# A nanobody against a galactose-binding like protein from Polyporaceae

The target is a galactose-binding like protein from the fungal family Polyporaceae, or possibly one domain of it. The binder is a nanobody of 123 residues.

Target sequence: MGAIIVVNSSSSPIHVFVSKYSNSNGSDEWFTIAPGKRDSWSRNGWELVAFKNANDTDRAGKYVPVNTEVVFTDFARIAVN

Starting nanobody: QVQLQESGGGLVQAGDSLRLSCAASGRTFSTYAMGWFRQAPGKEREFVAASAAFTDYADSVKGRFTISRNNAKNTVYLQMNSLKPEDTAVYYCVAGNTDRESELPLKSKYNYWGQGTQVTVSS

Modelled complex:
Amino acid sequence: MGAIIVVNSSSSPIHVFVSKYSNSNGSDEWFTIAPGKRDSWSRNGWELVAFKNANDTDRAGKYVPVNTEVVFTDFARIAVN
Amino acid sequence: QVQLQESGGGLVQAGDSLRLSCAASGRTFSTYAMGWFRQAPGKEREFVAASAAFTDYADSVKGRFTISRNNAKNTVYLQMNSLKPEDTAVYYCVAGNTDRESELPLKSKYNYWGQGTQVTVSS
């Protein structure tokens, strides 16, 4: 079991969804990460990491393996490390 | 169902070290977040440390306490160094289904609790 790390490097709250195909006991809900903060999800494989703003006017996503850091700067600049 | 048994508590002096152990029985140990909460007299239970795919500590114990686990033995450990009188409490081993780092400190995410072991730190 490893982690997918999501970092909000923007100045606004961002809503994050991480799919749970590799961890059926996990949460696949939308969670908020405050500006400058991070969270991590326990996963065991590839998952979709989706982003939306609070009023749901922008969305973006990345498909990443476990033990990946995803850094959100804005909807056009999402780094996968 | 998971059953948790703590051991290793006792009376020590300030500055001493102590290692707590928690043996889990029942369902698959490796799929749970495991951790420790503590309760001082007259206070609410507070988060100490937890281990899953990631590890978290209360600010008051960072740098002094280390959580570790041995999945082959279904056991989680809390190494407590540089103990202070304010660490005096009943220490509870906990297990629960939490998959997010930010939820590790949340008491409501732990469904299984041990009976507790007393740690007393004298000055």

The site centres on the target's strand from Arg38 to Ser42, together with strand residues Gly2, Ala3 and Phe31 and loop residues Met1, Asn23, Asn25 to Ser27 and Asn44. The nanobody meets it mainly through its CDR2 and CDR3 loops. Numbering is sequential along each chain and follows no antibody scheme. All structures and binding effects here are computed predictions, not experimental measurements.

## 1. Glu101→Lys and Ser102→Thr

In the binder's CDR3, Glu101 packs against and hydrogen-bonds to target Ser40, close to the like charge of Asp39. Ser102 hydrogen-bonds to that aspartate. If both replacements are made, the binder is predicted to bind worse than the starting design, which is kept.

Thr102 preserves the bonds to Asp39, but Lys101 retains only backbone bonds. Losing the side-chain contact with Ser40 may outweigh any relief of charge repulsion, though the replacements are not separated.

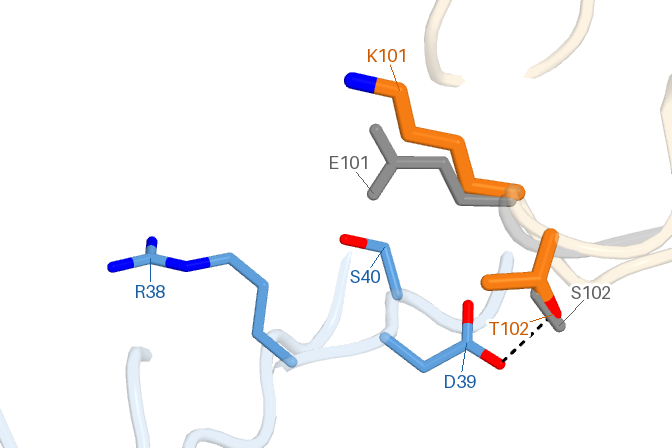
Glu101→Lys and Ser102→Thr beside target Arg38, Asp39 and Ser40, with old side chains gray, new ones orange and target residues blue. In every panel, a dashed line is a polar contact in that particular model; some don't hold up in repeat predictions, and the text doesn't count them.

## 2. Phe54→Gln

Phe54, in CDR2, rests on target Ala3, Ser40, Trp41 and Ser42. Compared with the starting design, Phe54→Gln produces tighter predicted binding, and this mutant becomes the best design so far.

Gln54 only grazes the target, but the binder's Asn97, Asp99 and Glu101 gain contacts with target Asn25, Ser42 and Asp39, respectively. Removing the bulky ring may let CDR3 settle more closely.

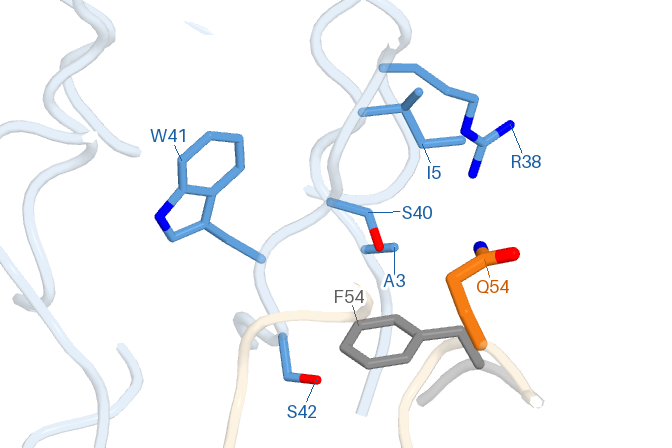
Phe54→Gln among target Ala3, Ile5, Arg38 and Ser40 to Ser42.

## 3. Tyr32→Val and Arg100→Ser

Tyr32, in CDR1, brushes target Asn25. Arg100, in CDR3, lies against target Phe31 and Trp41 and forms a salt bridge with Asp39. Carrying both replacements, the binder is predicted to bind far worse than the best design so far.

No reliable complex emerges. Arginine can stack on aromatic rings while pairing with a carboxylate, and serine offers neither the reach nor the charge, making it the likelier cause.

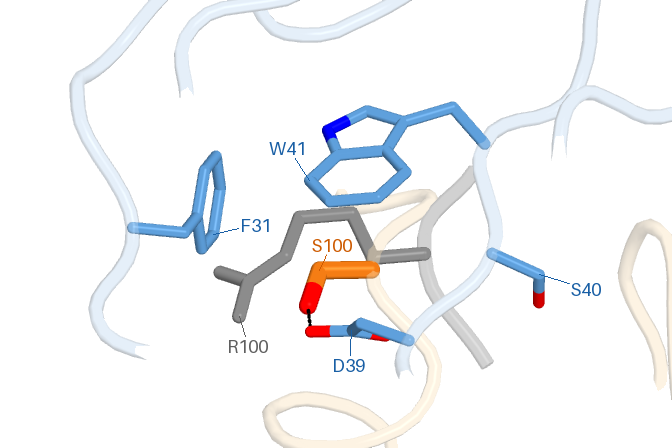
Arg100→Ser beside target Phe31, Asp39, Ser40 and Trp41.

## 4. Gln54→Gly and Ser102→Glu

Gln54 sits lightly near target Ala3 and Ser40, while Ser102 bonds to target Asp39. The predicted effect of these replacements is a large fall in affinity.

The mutant's position on the target is uncertain. Glu102 would bring a negative charge up to Asp39, and Gly54 could loosen CDR2; either may contribute.

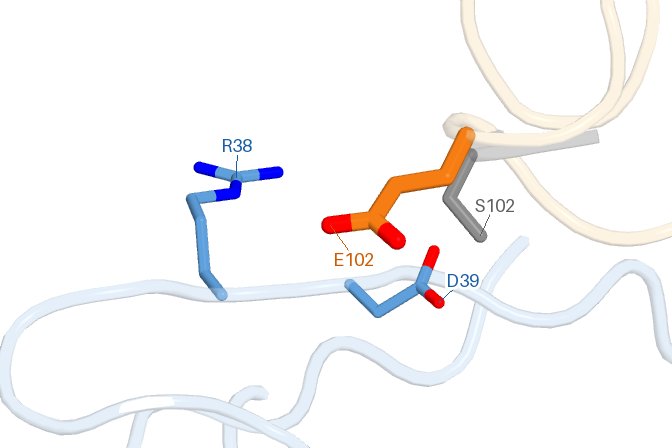
Ser102→Glu near target Arg38 and Asp39.

## 5. Ala53→Gly

Ala53, in CDR2, packs against target Gly2, Ala3 and Ser42, and its backbone hydrogen-bonds to Ser42. Against this target, Ala53→Gly makes for a better binder in the prediction, and it is carried forward.

Gly53 gives up the packing but keeps the bond. Its neighbour Gln54 now packs on target Ala3 and hydrogen-bonds to Ser40, suggesting that the methyl group had held the loop slightly away.

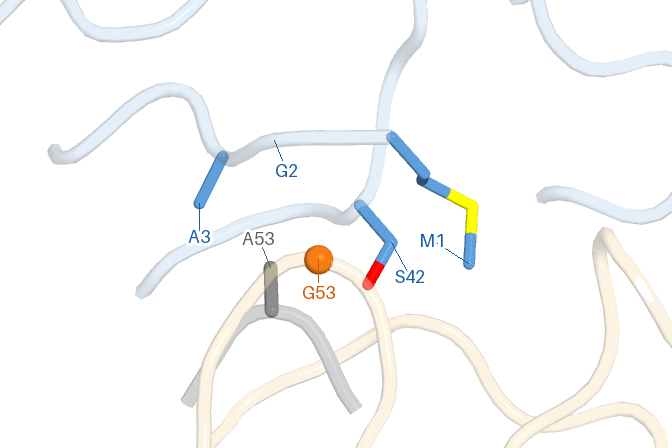
Ala53→Gly beside target Met1, Gly2, Ala3 and Ser42.

## 6. Thr31→Asp

Thr31, in CDR1, hydrogen-bonds to target Asn25. If it becomes aspartate, the binder is expected to bind about equally well, so the best design so far stands.

Asp31 loses that bond and leans on target Met1 instead, apparently an even exchange.

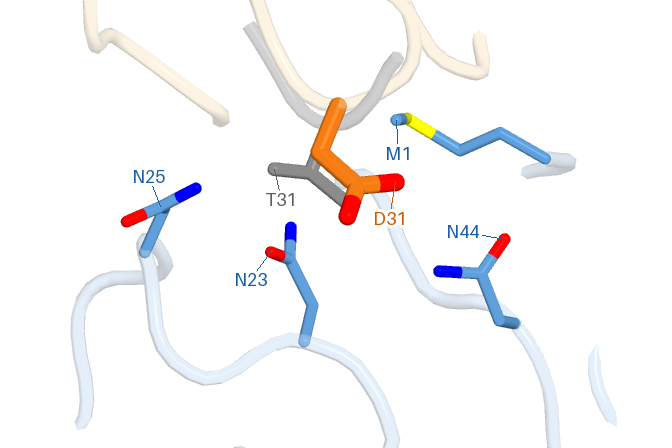
Thr31→Asp among target Met1, Asn23, Asn25 and Asn44.

## 7. Asp99→Gly and Glu101→His

Asp99, in CDR3, packs on target Gly26 and Ser27, hydrogen-bonds to Ser27 and Ser42, and pairs with Arg43. Glu101 now forms a salt bridge with target Arg38 besides its bonds to Asp39 and Ser40. Compared with the best design so far, the double replacement produces much looser predicted binding.

Gly99 merely skims the surface. His101 keeps the backbone bonds but loses the salt bridge and the side-chain bond to Ser40. Both acids go together, so this mutant cannot show which matters.

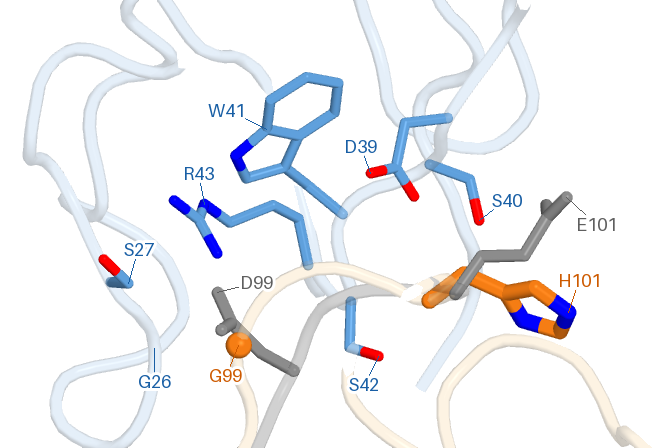
Asp99→Gly and Glu101→His along target Gly26, Ser27 and Asp39 to Arg43.

## 8. Gly53→Lys and Arg100→Lys

Gly53 bonds through its backbone to target Ser42, and Arg100 spans target Phe31, Trp41 and Asp39. With lysine at both positions, the binder is modelled as binding far worse than the best design so far.

It finds no dependable pose. Lys53 may crowd a spot where glycine outperforms alanine, while Lys100 keeps the charge but lacks arginine's flat guanidinium group for stacking.

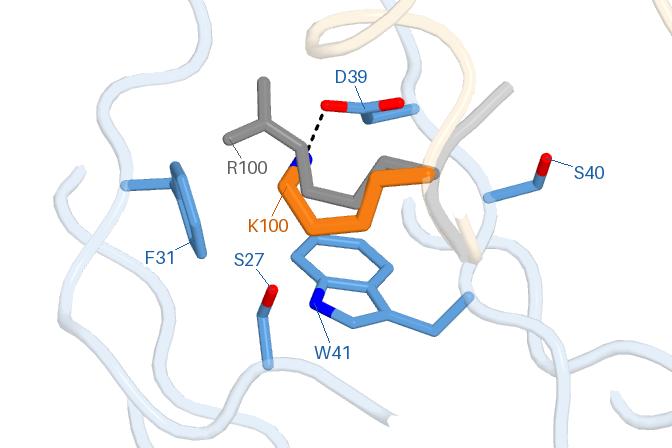
Arg100→Lys near target Phe31, Asp39 and Trp41.

## 9. Glu101→Asp and Ser102→Arg

Glu101 reaches target Arg38 and Ser40, and Ser102 engages Asp39. Here the calculation shows the two replacements lowering affinity sharply.

The binding geometry is unresolved. Aspartate may be too short for glutamate's contacts, and arginine, though opposite in charge to Asp39, may be too large for serine's place.

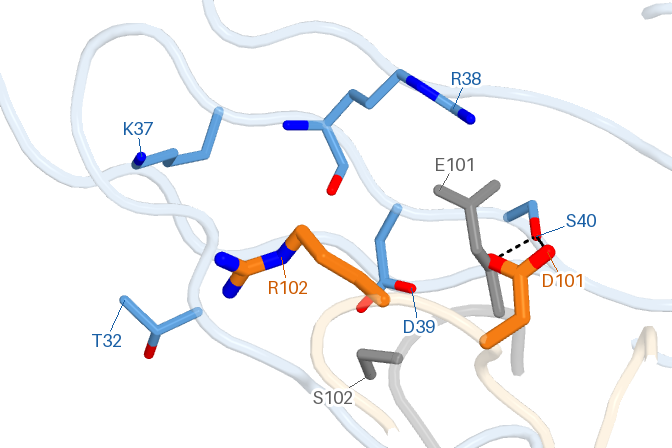
Glu101→Asp and Ser102→Arg beside target Lys37 to Ser40.

## 10. Thr31→Asp and Tyr32→Ser

Thr31 bonds to target Asn25, while Tyr32 makes glancing contact with Met1 and Asn25. Together these CDR1 replacements make for a better predicted binder, and both are retained.

Asp31 now hydrogen-bonds to target Asn44, and Ser32 remains peripheral. Since Thr31→Asp alone was neutral, the gain appears to need Ser32, either by itself or by letting the aspartate reposition.

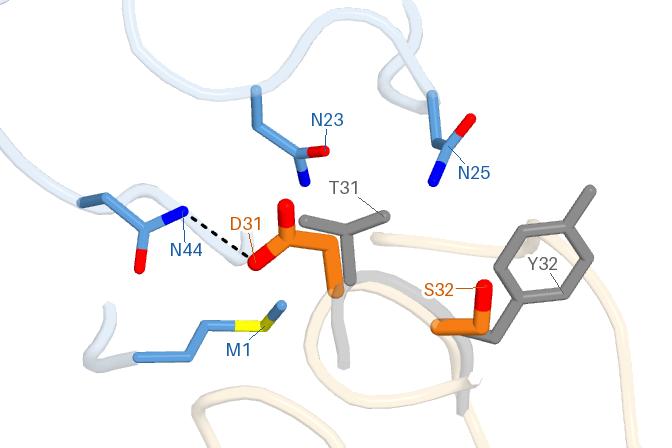
Thr31→Asp and Tyr32→Ser near target Met1, Asn23, Asn25 and Asn44.

## 11. Arg100→Ser and Ser102→Thr

Both original residues hold target Asp39, and Arg100 also covers Phe31 and Trp41. If both are replaced, the binder is predicted to bind far worse than the best design so far.

No convincing complex forms. Thr102 could still bond to Asp39 in mutant 1, so suspicion falls mainly on the missing arginine.

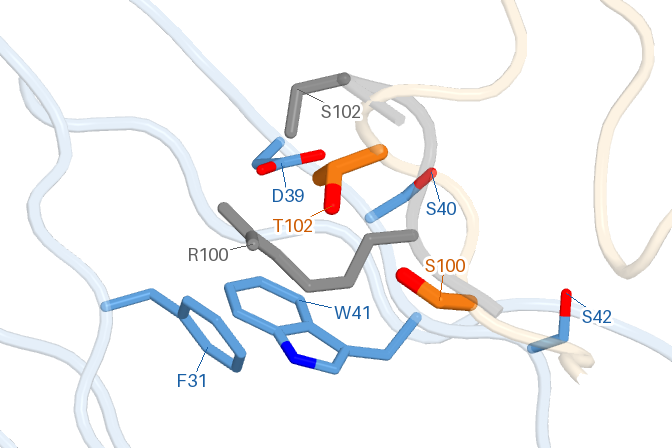
Arg100→Ser and Ser102→Thr, laid onto the earlier design's pose, beside target Phe31, Asp39 and Trp41.

## 12. Arg27→His and Gly53→Pro

The binder's Arg27, in CDR1, just reaches target Asn25, and Gly53 bonds to target Ser42. Relative to the best design so far, this pair produces far weaker computed binding.

The mutant cannot be placed with confidence. Proline restricts the backbone and has no amide hydrogen, so it plausibly disturbs the approach to Ser42, although His27 is not tested separately.

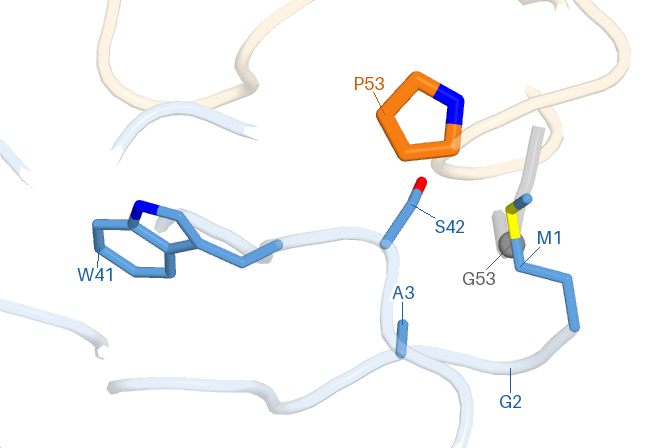
Gly53→Pro, laid onto the earlier design's pose, near target Gly2, Ala3 and Ser42.

## 13. Ala52→Thr and Arg100→Ser

Ala52, in CDR2, lightly touches target Met1 and Ser42, while Arg100 contacts target Phe31, Trp41 and Asp39. Carrying these replacements, the binder is expected to bind much worse than the best design so far.

Again the pose is doubtful. Loss of the arginine could account for this, leaving the effect of Thr52 unknown.

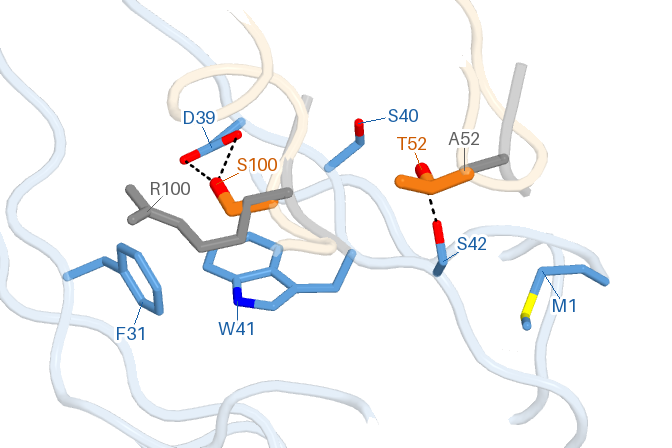
Ala52→Thr and Arg100→Ser with target Met1, Phe31, Asp39, Trp41 and Ser42.

## 14. Asp99→Glu and Arg100→Ser

Asp99 links target Ser27, Ser42 and Arg43, next to Arg100 on its aromatic patch. The modelled effect of replacing both is a steep drop in affinity.

No trustworthy arrangement is found. Glu99 conserves the charge, and Ser100 has given this result with every partner, which again points to position 100.

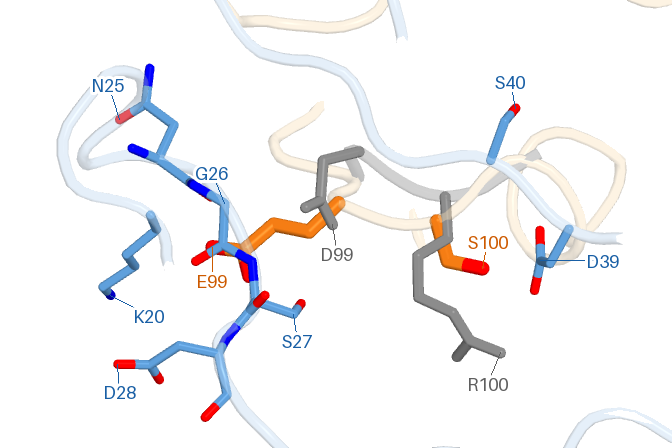
Asp99→Glu and Arg100→Ser, laid onto the earlier design's pose, near target Gly26, Ser27, Asp39 and Ser40.

## 15. Ser30→Met and Gly53→Tyr

Ser30, in CDR1, grazes target Met1, and Gly53 bonds to target Ser42. Against the target, these larger residues make for a far worse predicted binder.

Met30 finds no lasting contact. Tyr53 packs on target Gly2 and Ala3, but its backbone bond disappears, as do bonds from the binder's Gln54 to Ser40 and Ser42 and from Asp31 to Asn44. The ring probably wedges the surfaces apart.

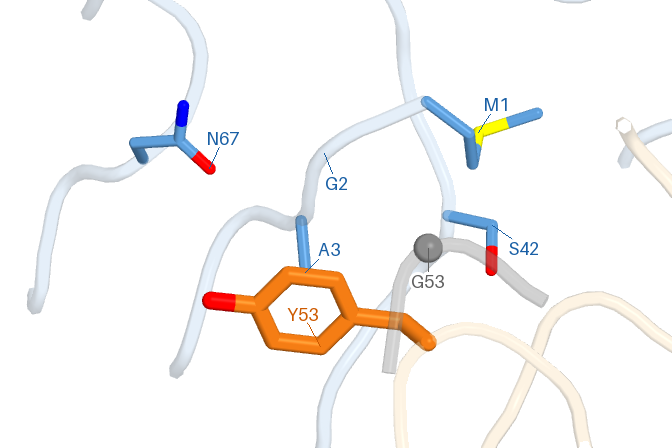
Gly53→Tyr against target Met1, Gly2, Ala3 and Ser42.

## 16. Ser102→Tyr

Ser102 bonds to target Asp39 through both backbone and hydroxyl. If it becomes tyrosine, the binder is predicted to bind far worse than the best design so far.

Tyr102 bonds to the backbone of target Arg38 and lets go of Asp39. This single replacement suggests that the hydroxyl must sit close to the main chain to hold the carboxylate.

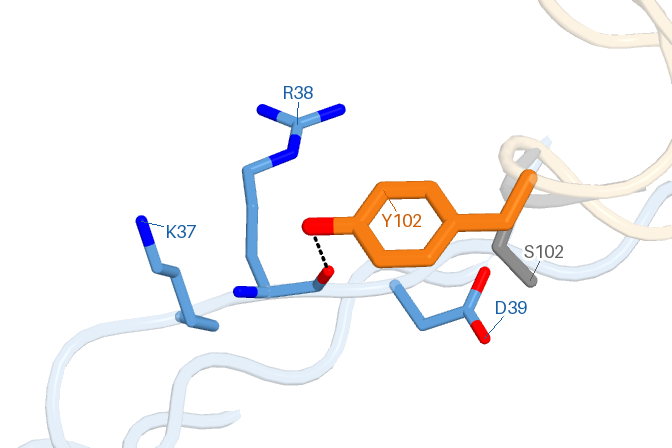
Ser102→Tyr beside target Lys37, Arg38 and Asp39.

## 17. Ser32→Thr and Ser102→Thr

Ser32 lies loosely near target Met1 and Asn25, and Ser102 holds Asp39. Compared with the best design so far, threonine at both positions produces much looser predicted binding.

The binder shifts, and neither threonine keeps a steady contact. The contacts do not explain so large an effect from added methyl groups, especially as Thr102 reached Asp39 in mutant 1.

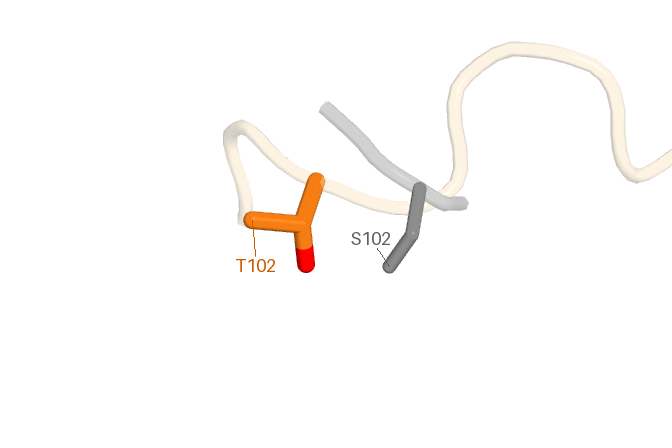
Ser102→Thr, with the old binder laid onto the new pose and no target residue near enough to draw.

## 18. Gln54→Val and Asp99→Gly

Gln54 packs on target Ala3 and hydrogen-bonds to Ser40 and Ser42. Asp99 has its network with target Ser27, Ser42 and Arg43. Carrying both replacements, the binder is predicted to bind better than the best design so far, and it takes that place.

Val54 makes only light contact, and Gly99 keeps just a backbone bond to Ser42. Elsewhere, the binder's Asp31 gains a backbone bond to target Asn23, and Arg100 packs on Asp39. Smaller residues may allow a better overall fit, though neither can be credited alone. Gly99 is tolerated here, which suggests that His101 was the main liability in mutant 7.

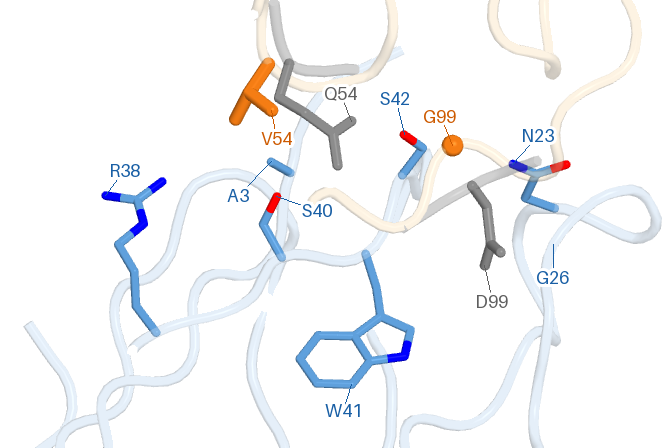
Gln54→Val and Asp99→Gly near target Ala3, Gly26, Arg38, Ser40 and Ser42.

## What the target favors

Mutant 18 is the best design overall. It differs from the start by Thr31→Asp, Tyr32→Ser, Ala53→Gly, Phe54→Val and Asp99→Gly, and is predicted to bind far better, with a confidently modelled interface.

Final nanobody: QVQLQESGGGLVQAGDSLRLSCAASGRTFSDSAMGWFRQAPGKEREFVAASAGVTDYADSVKGRFTISRNNAKNTVYLQMNSLKPEDTAVYYCVAGNTGRESELPLKSKYNYWGQGTQVTVSS

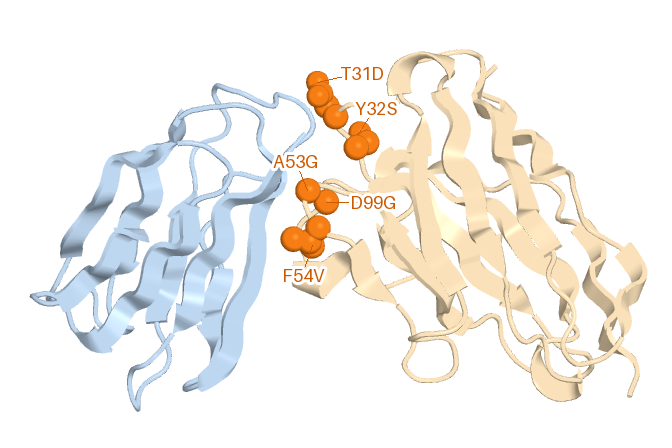
The final complex, with the target pale blue, the binder pale orange and side chains that differ from the start as orange spheres.

The predictions favor an intact Arg100–Glu101–Ser102 segment in CDR3. Arginine lies on target Phe31 and Trp41 and pairs with Asp39. Glutamate pairs with target Arg38 and bonds to Ser40, and serine's short hydroxyl holds Asp39. Every mutant altering this segment fares worse, although only Ser102 is replaced alone.

Around this core, the predictions favor compact residues: glycine at binder positions 53 and 99, whose backbones bond to target Ser42, valine at 54 in company with Gly99, and serine at 32 beside an Asp31 that reaches target Asn23 and Asn44. They disfavor bulk at 53 and 102, an aromatic ring at 54, and removal of the charges at 100 and 101.